# Binding along a strand edge in a cytokinin phosphoribohydrolase

An exposed β-strand offers a binder backbone hydrogen bonds, but almost any other strand could supply those, so recognition also has to come from side chains. At this site, on a cytokinin riboside 5'-monophosphate phosphoribohydrolase from Pseudomonadota, that meant dealing with aliphatic residues, acids and bases all lying close together.

Target sequence: MSAYKISHVAVYCSSSNNIDDHYFTAADELGTQMATKQWTLVYGGGGTGLMGQVATSLQKHGGRTLGITPELLKIDALINTRDDEQIITHDMATRKNKMVEVADAFVALPGGFGTLEELFEVMTLKQLGFHNKPIVIANFHGYYDKLLGFFEELYAQKFSKQTYRQLYNIASNTDSIIDYLVHYVPPDLDKHWFV

Starting design, an 89-residue minibinder: GFELERDWPRVRVRRDRDRRTGRPIIVLDAFLDDPGDRKHFHIRFPDDPGFTRLFRLRSKDHILIVIIKVSRDGREVEVEVHELDARDN

Modelled complex:
């Protein structure tokens, strides 16, 4: 069986600087370990919050970054970013599609509604068979416990099939994220669109 | 293809096709000639109408920023090149 190969990892996460330091420690470790795997970070750009921390830590250890940003940003501002590569898209919808297209894997770190939107979109696309790439929910310090509890309600009340647990992996630390991605075996998903 | 070698002795950009998939691509070759650290960057990426790519290519003494814009109708490719001193950036 051929191993699933990863070179580009999309990271969805918070841009807030006001969150607990232990989330930044975890993001630092993720960026560091991604660099040792020679994985390119795919992200929305920006230097703040966990988003900035992963990028900074990755680059500090010789890793590469790919920012995917909408055209609304000024070119002069883009020249001043430190990303090794950028793809500039003409709108937000195209930006999201390009992130899914270029990434080999997706990791959702702690974040707000924007992070959740991106996570649910990539999960839904996998459910619908548009891709079969790995998706990791990084439940650092139990941040996503209540969300994951609600996922169990979705399954219990049959709003989602039990087999949809295979769409994602839940990891509580960086080592588990890396281990899952390195050993990923794409599941044989049921492509029925109705429950 | 499209070629800038003569006008851009440190940067060449051309249109091509991926030999394995047949998909249109753009090929970027960039040469950073620092004393004792000569680097050649060979980058291939999709020739996507309406997208712009920015590459930040670093050597010991230089940062080369190459901006490649494909028009929305796919008929034109624009190339901008900016050079920065790596010791100051």
């Amino acid at each position: 069986m051929s191993a699933y190969k990863i070179s580009h990892v999309a990271v969805y996460c918070s841009s807030s600087n006001n969150i607990d330091d232990h989330y930044f420690t975890a993001a630092d470790e993720l960026g560091t370990q991604m660099a040792t795997k020679q994985w390119t970070l795919v992200y929305g750009g920006g230097g703040t919050g966990l988003m900035g921390q992963v990028a900074t830590s990755l680059q500090k250890h010789g890793g590469r970054t790919l920012g995917i940003t909408p055209e609304l940003l000024k070119i002069d501002a883009l020249i001043n970013t430190r990303d090794d590569e950028q793809i500039i898209t003409h709108d937000m919808a195209t930006r999201k599609n390009k992130m899914v297209e270029v990434a080999d894997a997706f990791v959702a770190l702690p974040g707000g509604f924007g992070t959740l939107e991106e996570l649910f979109e990539v999960m839904t696309l996998k459910q619908l068979g548009f891709h079969n790439k790995p998706i990791v929910i990084a439940n650092f310090h139990g941040y996503y416990d209540k969300l994951l509890g609600f996922f169990e309600e979705l399954y219990a009340q049959k709003f989602s099939k039990q087999t949809y647990r295979q769409l994602y992996n839940i990891a509580s630390n960086t080592d588990s994220i890396i281990d899952y991605l390195v050993h990923y075996v794409p599941p044989d998903l049921d492509k029925h669109w109705f429950v | 293809g499209f070629e800038l070698e003569r006008d851009w002795p440190r940067v060449r950009v051309r249109r091509d096709r991926d030999r394995r998939t047949g998909r249109p691509i753009i090929v970027l070759d960039a040469f950073l000639d620092d004393p004792g650290d000569r680097k050649h960057f060979h980058i291939r990426f999709p020739d996507d109408p309406g997208f712009t790519r920015l590459f930040r290519l670093r050597s010991k003494d230089h940062i080369l920023i190459v901006i490649i814009k494909v028009s929305r109708d796919g008929r034109e490719v624009e190339v901008e090149v900016h050079e920065l001193d790596a010791r100051d950036n």

All structures and outcomes here were computed, with each verdict resting on a model's assessment of the interface and none on an experiment.

In the starting model, a binder strand paired with the target strand running from E85 to T89. Binder T52, L54 and R56 made backbone hydrogen bonds with target I88, Q86 and D84, respectively. Binder D48 and R53 formed salt bridges with target K98 and E85, while binder I65, I67 and H82 gathered against I79 on a target helix. Each trial was built on the best design so far, the incumbent, and compared with it. The starting design was the first incumbent.

## 1. D61E

D61E left predicted affinity essentially unchanged. The swap lengthened an acidic side chain in a binder loop, and neither form made a lasting contact with the target. Elsewhere, binder I67 picked up a contact with target I75, to no evident benefit. The swap was not kept.

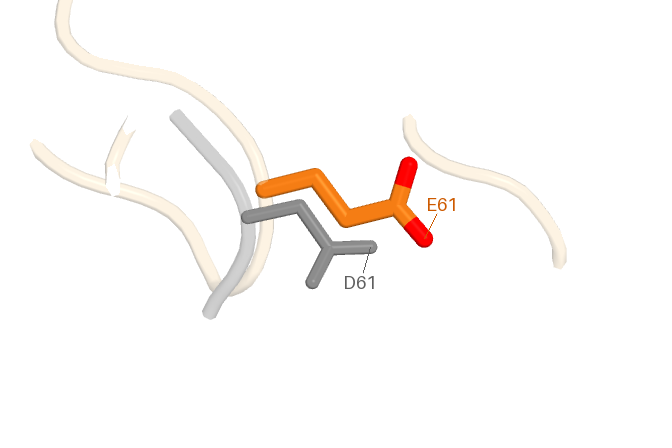
The D61E swap, with the old side chain in gray and the new in orange; target residues, blue in the close-ups, are too distant to appear here. Dashes in these pictures mark polar contacts in a single prediction; the discussion ignores those that don't recur across predictions.

## 2. R53F

With R53F, the design was less likely to bind, by the model. On the binder's pairing strand, R53 had both rested against target I87 and formed a salt bridge with target E85. Phenylalanine preserved the nonpolar contact but had no charge to offer the glutamate. The lost ion pair was the likely cost, and the incumbent stayed.

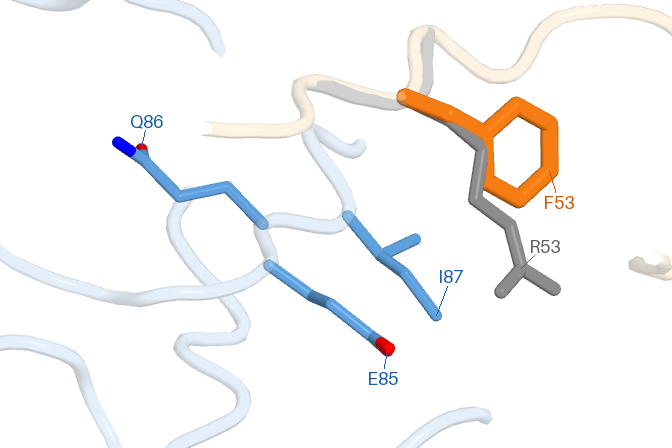
R53F beside target E85, Q86 and I87.

## 3. R56E

R56E decreased predicted affinity sharply. Near the end of the pairing strand, R56 had hydrogen-bonded to the backbone of target I79 and T81 and lain against target R82 and D84. The variant could not be placed on the target with confidence, so its contacts were unknown. A glutamate side chain cannot donate hydrogen bonds to backbone carbonyls, however, and it would bring negative charge close to target D83 and D84. Either could have contributed, and R56 was retained.

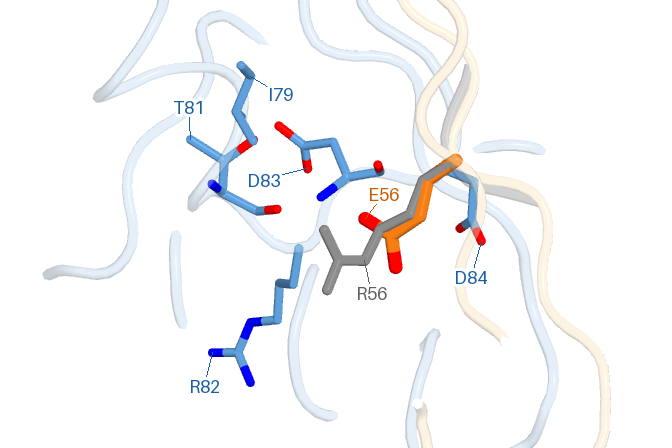
R56E superimposed on the incumbent's pose, with target I79, T81, R82, D83 and D84.

## 4. L54I

After L54I, the design was about as likely to bind as before, by the model. L54 had sat against L78 on the target helix while its backbone paired with target Q86. Isoleucine kept both interactions and also touched the target's Q86 and I88, and the contact between binder I67 and target I75 reappeared. A β-branched aliphatic residue generally suits a strand, and this one appeared to do the same job as leucine. The extra contacts brought no clear gain, so L54 stayed.

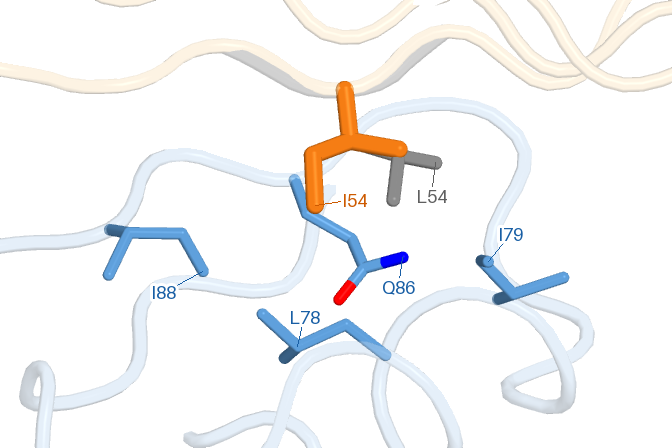
L54I among target L78, I79, Q86 and I88.

## 5. D48Q+R53H

Predicted affinity decreased with D48Q+R53H, and the model gave no reliable placement for the binder. D48, in a binder loop, had paired with target K98, and R53 with target E85. Glutamine is neutral and histidine mostly so, which meant that neither salt bridge was likely to survive. The result fitted trial 2, although the share due to each swap could not be separated. Both were dropped.

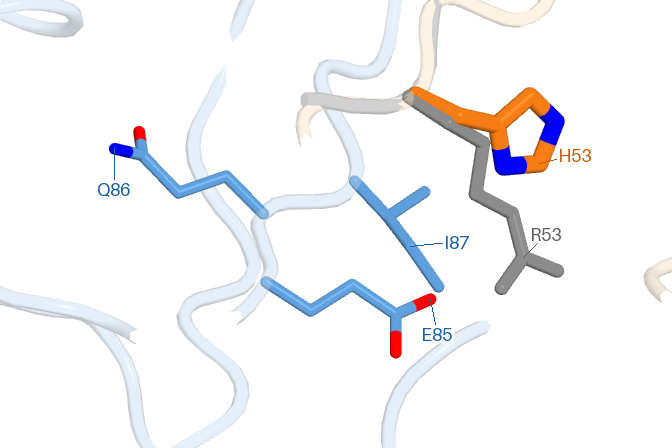
R53H mapped onto the incumbent's pose, next to target E85, Q86 and I87.

## 6. R53H+L54H

R53H+L54H made the design far less likely to bind, by the model. No dependable pose emerged. Besides giving up the arginine that reached target E85, the variant put a polar ring where leucine had met target L78. The drop was larger than in trial 5, which shared R53H, and that cast suspicion on L54H without isolating it. The incumbent was unchanged.

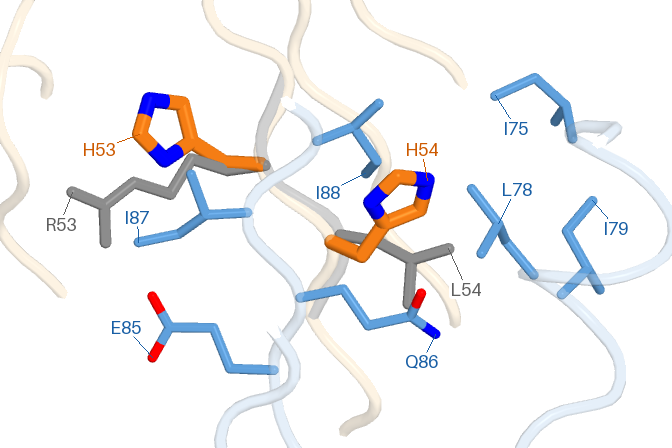
R53H+L54H overlaid on the incumbent's pose, with target residues including L78, E85, Q86 and I87.

## 7. D48W+F55L

D48W+F55L brought a large decrease in predicted affinity and left the binding geometry uncertain. Tryptophan replaced the carboxylate that had paired with target K98 with a bulky, uncharged ring. On the pairing strand, leucine replaced an aromatic ring that had lain against target E85. Lost charge pairing, crowding or poorer packing could each have mattered, and neither swap was carried forward.

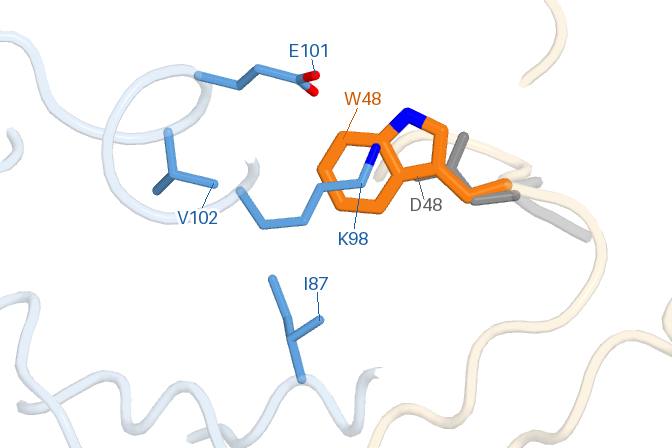
D48W near target I87, K98, E101 and V102.

## 8. S59G

S59G increased predicted affinity. Neither serine nor glycine at this binder loop position stayed in touch with the target. Binder I67 again met target I75, but it had also done so in trials 1 and 4 without benefit, so the contacts did not explain the gain. Glycine allows backbone angles that other residues disfavor, and it may have eased the loop just beyond the pairing strand. The variant became the incumbent.

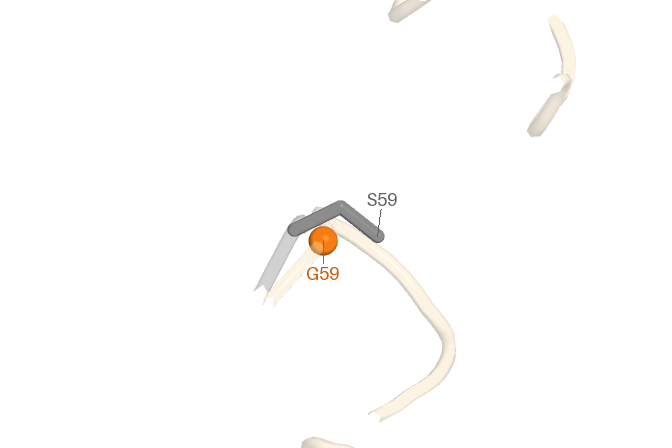
S59G, with no target residue near enough to be shown.

## 9. F55H+I67L+R72Q

With F55H+I67L+R72Q, the design was much less likely to bind, by the model. In the incumbent, binder F55 had lain against target E85, I67 had touched target I75 from a neighboring strand, and R72 had reached from a loop to contact and hydrogen-bond with target H90. The swaps made the first more polar, reshaped the second, and shortened and neutralized the third. With no trustworthy pose, the loss could not be pinned on any one of them, though F55 had now been replaced in two heavily penalized variants. All three swaps were discarded.

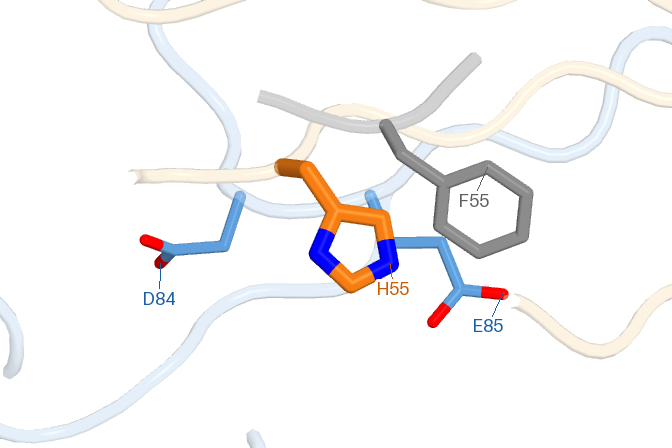
F55H placed on the incumbent's pose, beside target D84 and E85.

## 10. D48E+N89H

Predicted affinity increased with D48E+N89H. Like the aspartate before it, E48 formed a salt bridge with target K98 while remaining near the like charge of target E101. At the binder's C-terminus, H89 kept the backbone hydrogen bond that N89 had made to target R82 and added a contact with target I79. Binder H82 also gained a contact with target I75, as binder I67 lost it.

The longer acid may have reached the lysine more comfortably, or the histidine ring may have covered the helix better, but the trial could not distinguish these. Both swaps passed into the new incumbent.

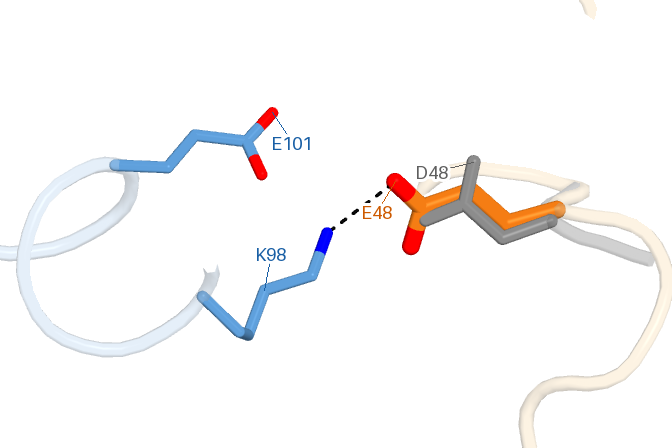
D48E with target K98 and E101.

## 11. F51I+D61E+H62R

F51I+D61E+H62R made the design more likely to bind, by the model. At the start of the pairing strand, F51 had spread across target I87, T89, T94 and K98, whereas the smaller isoleucine touched only T89. Binder positions 61 and 62 had no persistent target contact before or after.

The interface contacts therefore offered no explanation. Isoleucine's preference for strands, or an effect of R62 on the binder's fold or charge, might have helped. D61E alone had been neutral in trial 1, though in an earlier background. The broad aromatic contact was evidently dispensable in this combination, and all three swaps were kept.

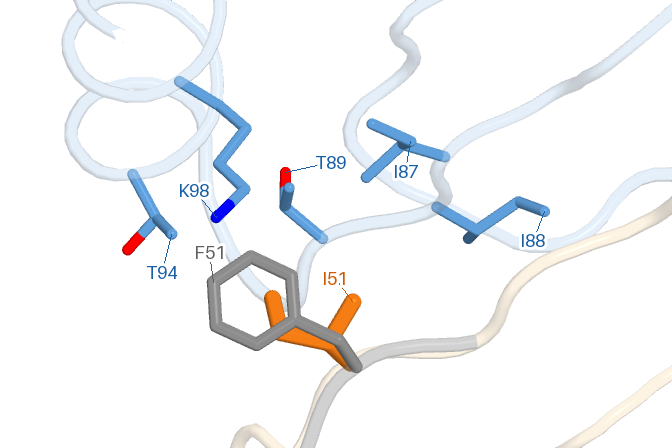
F51I facing target I87, I88, T89, T94 and K98.

## 12. I51V+R53D+R58K

I51V+R53D+R58K caused a steep decrease in predicted affinity, with no credible pose. Valine trimmed the side chain touching target T89, and lysine preserved the positive charge at binder position 58, near target R82. R53D was chemically the most drastic swap. It would have relieved the arginine's closeness to target K98, but it also set an acid against target E85, the former salt-bridge partner. That reversal was the leading suspect, given trial 2, although it was not tested alone. The incumbent stood.

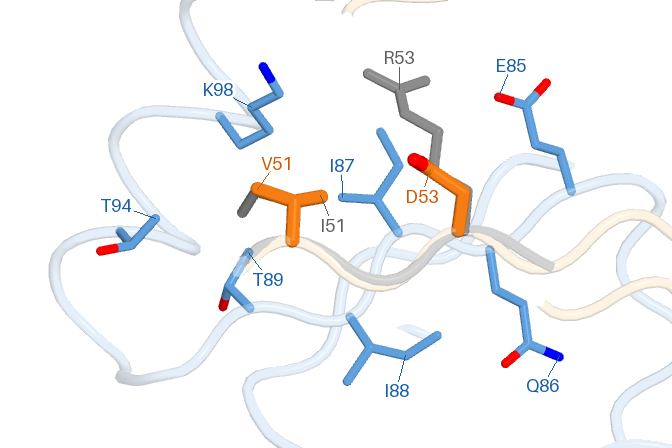
I51V and R53D superimposed on the incumbent's pose, with target residues including E85, I87, T89 and K98.

## 13. L54G+H82N

The L54G+H82N variant was far less likely to bind, by the model, and could not be positioned with any certainty. Glycine removed the side chain that had met target L78 and Q86, and its flexibility could also have loosened the backbone pairing with Q86. Asparagine replaced the binder histidine that had touched target I75. Both swaps plausibly weakened packing against the target helix, and neither was retained.

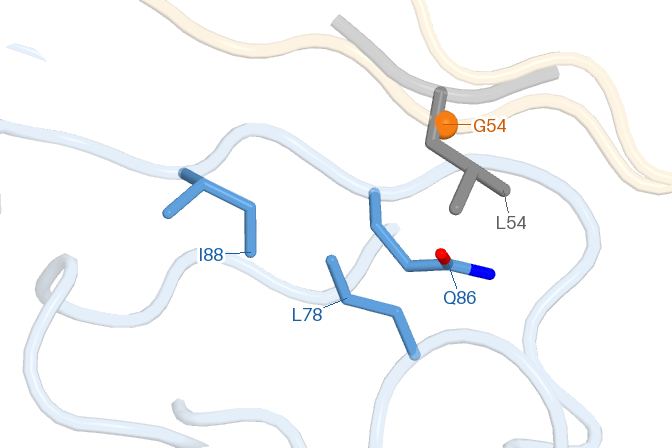
L54G with target L78, Q86 and I88.

## 14. L54E

L54E decreased predicted affinity greatly. The model found no convincing pose, but this time a single swap was responsible. Leucine had nestled against target L78 and Q86, where a carboxylate would probably have had to shed water with no positive partner to compensate. Together with the tolerated isoleucine, and the losses in variants carrying histidine or glycine, this suggested a need for an aliphatic side chain at position 54. Leucine was kept.

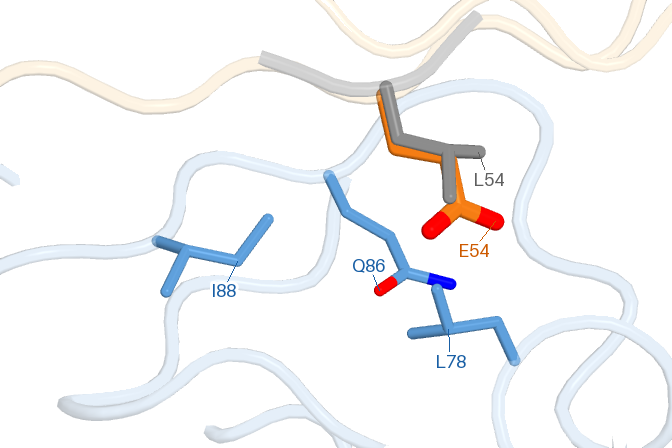
L54E overlaid on the incumbent's pose, among target L78, Q86 and I88.

## 15. R58Y

With R58Y, the design was less likely to bind, by the model. Binder R58, at the far end of the pairing strand, had sat near target R82, an apparently unfavorable meeting of like charges. Tyrosine removed that charge but only grazed target R82 and D84. The contacts did not account for the loss, though the arginine may have complemented the wider acidic stretch from target D83 to E85. The swap was not adopted.

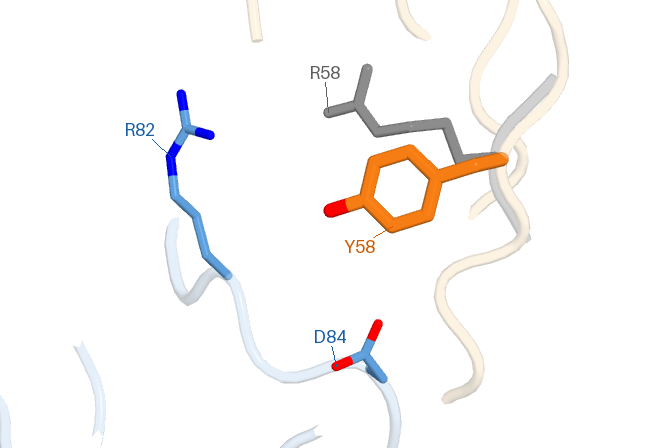
R58Y near target R82 and D84.

## The resulting design and what the target favored

The best design overall came from trial 11 and differed from the start by D48E+F51I+S59G+D61E+H62R+N89H. By the model, it was far more likely to bind than the starting design, and its interface was predicted with confidence.

Final sequence: GFELERDWPRVRVRRDRDRRTGRPIIVLDAFLDDPGDRKHFHIRFPDEPGITRLFRLRGKERILIVIIKVSRDGREVEVEVHELDARDH

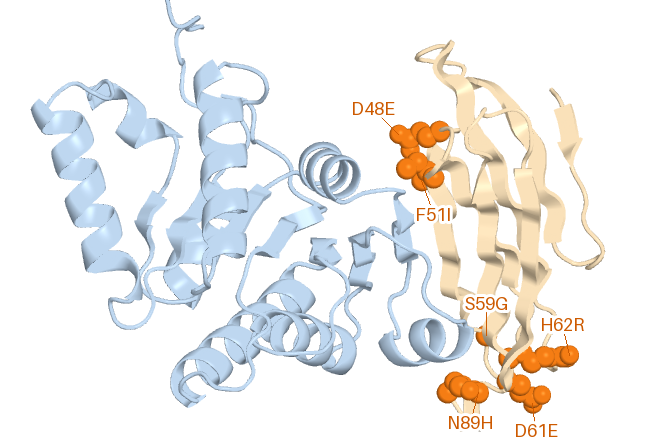
The final complex, with the target in pale blue, the binder in pale orange and the side chains that differ from the start as orange spheres.

The predictions favored a binder strand paired through T52, L54 and R56 with target I88, Q86 and D84. The clearest side-chain preferences, each supported by single swaps, were arginine at 53 for target E85, leucine or isoleucine at 54 for target L78, and arginine at 56 for the backbone around target I79. Arginine also fared better than tyrosine at 58, despite the nearby target R82.

Evidence from combined swaps was weaker, but it pointed to an acid at 48 for target K98 and to keeping phenylalanine at 55 against target E85. Isoleucine sufficed at 51, beside target T89. In the final model, binder H82 and L84 covered target I75 and I79, while binder R72 and H89 met target H90 and R82, though none was tested on its own. Glycine at 59 was favored without touching the target.

Above all, the predictions argued against acids at 54 or 56, against giving up the positive charge at 53, and probably against a polar residue or glycine at 54. They also gave reason to avoid judging a swap by contacts alone, since added contacts did not always help and removing an apparent repulsion could still lower predicted affinity.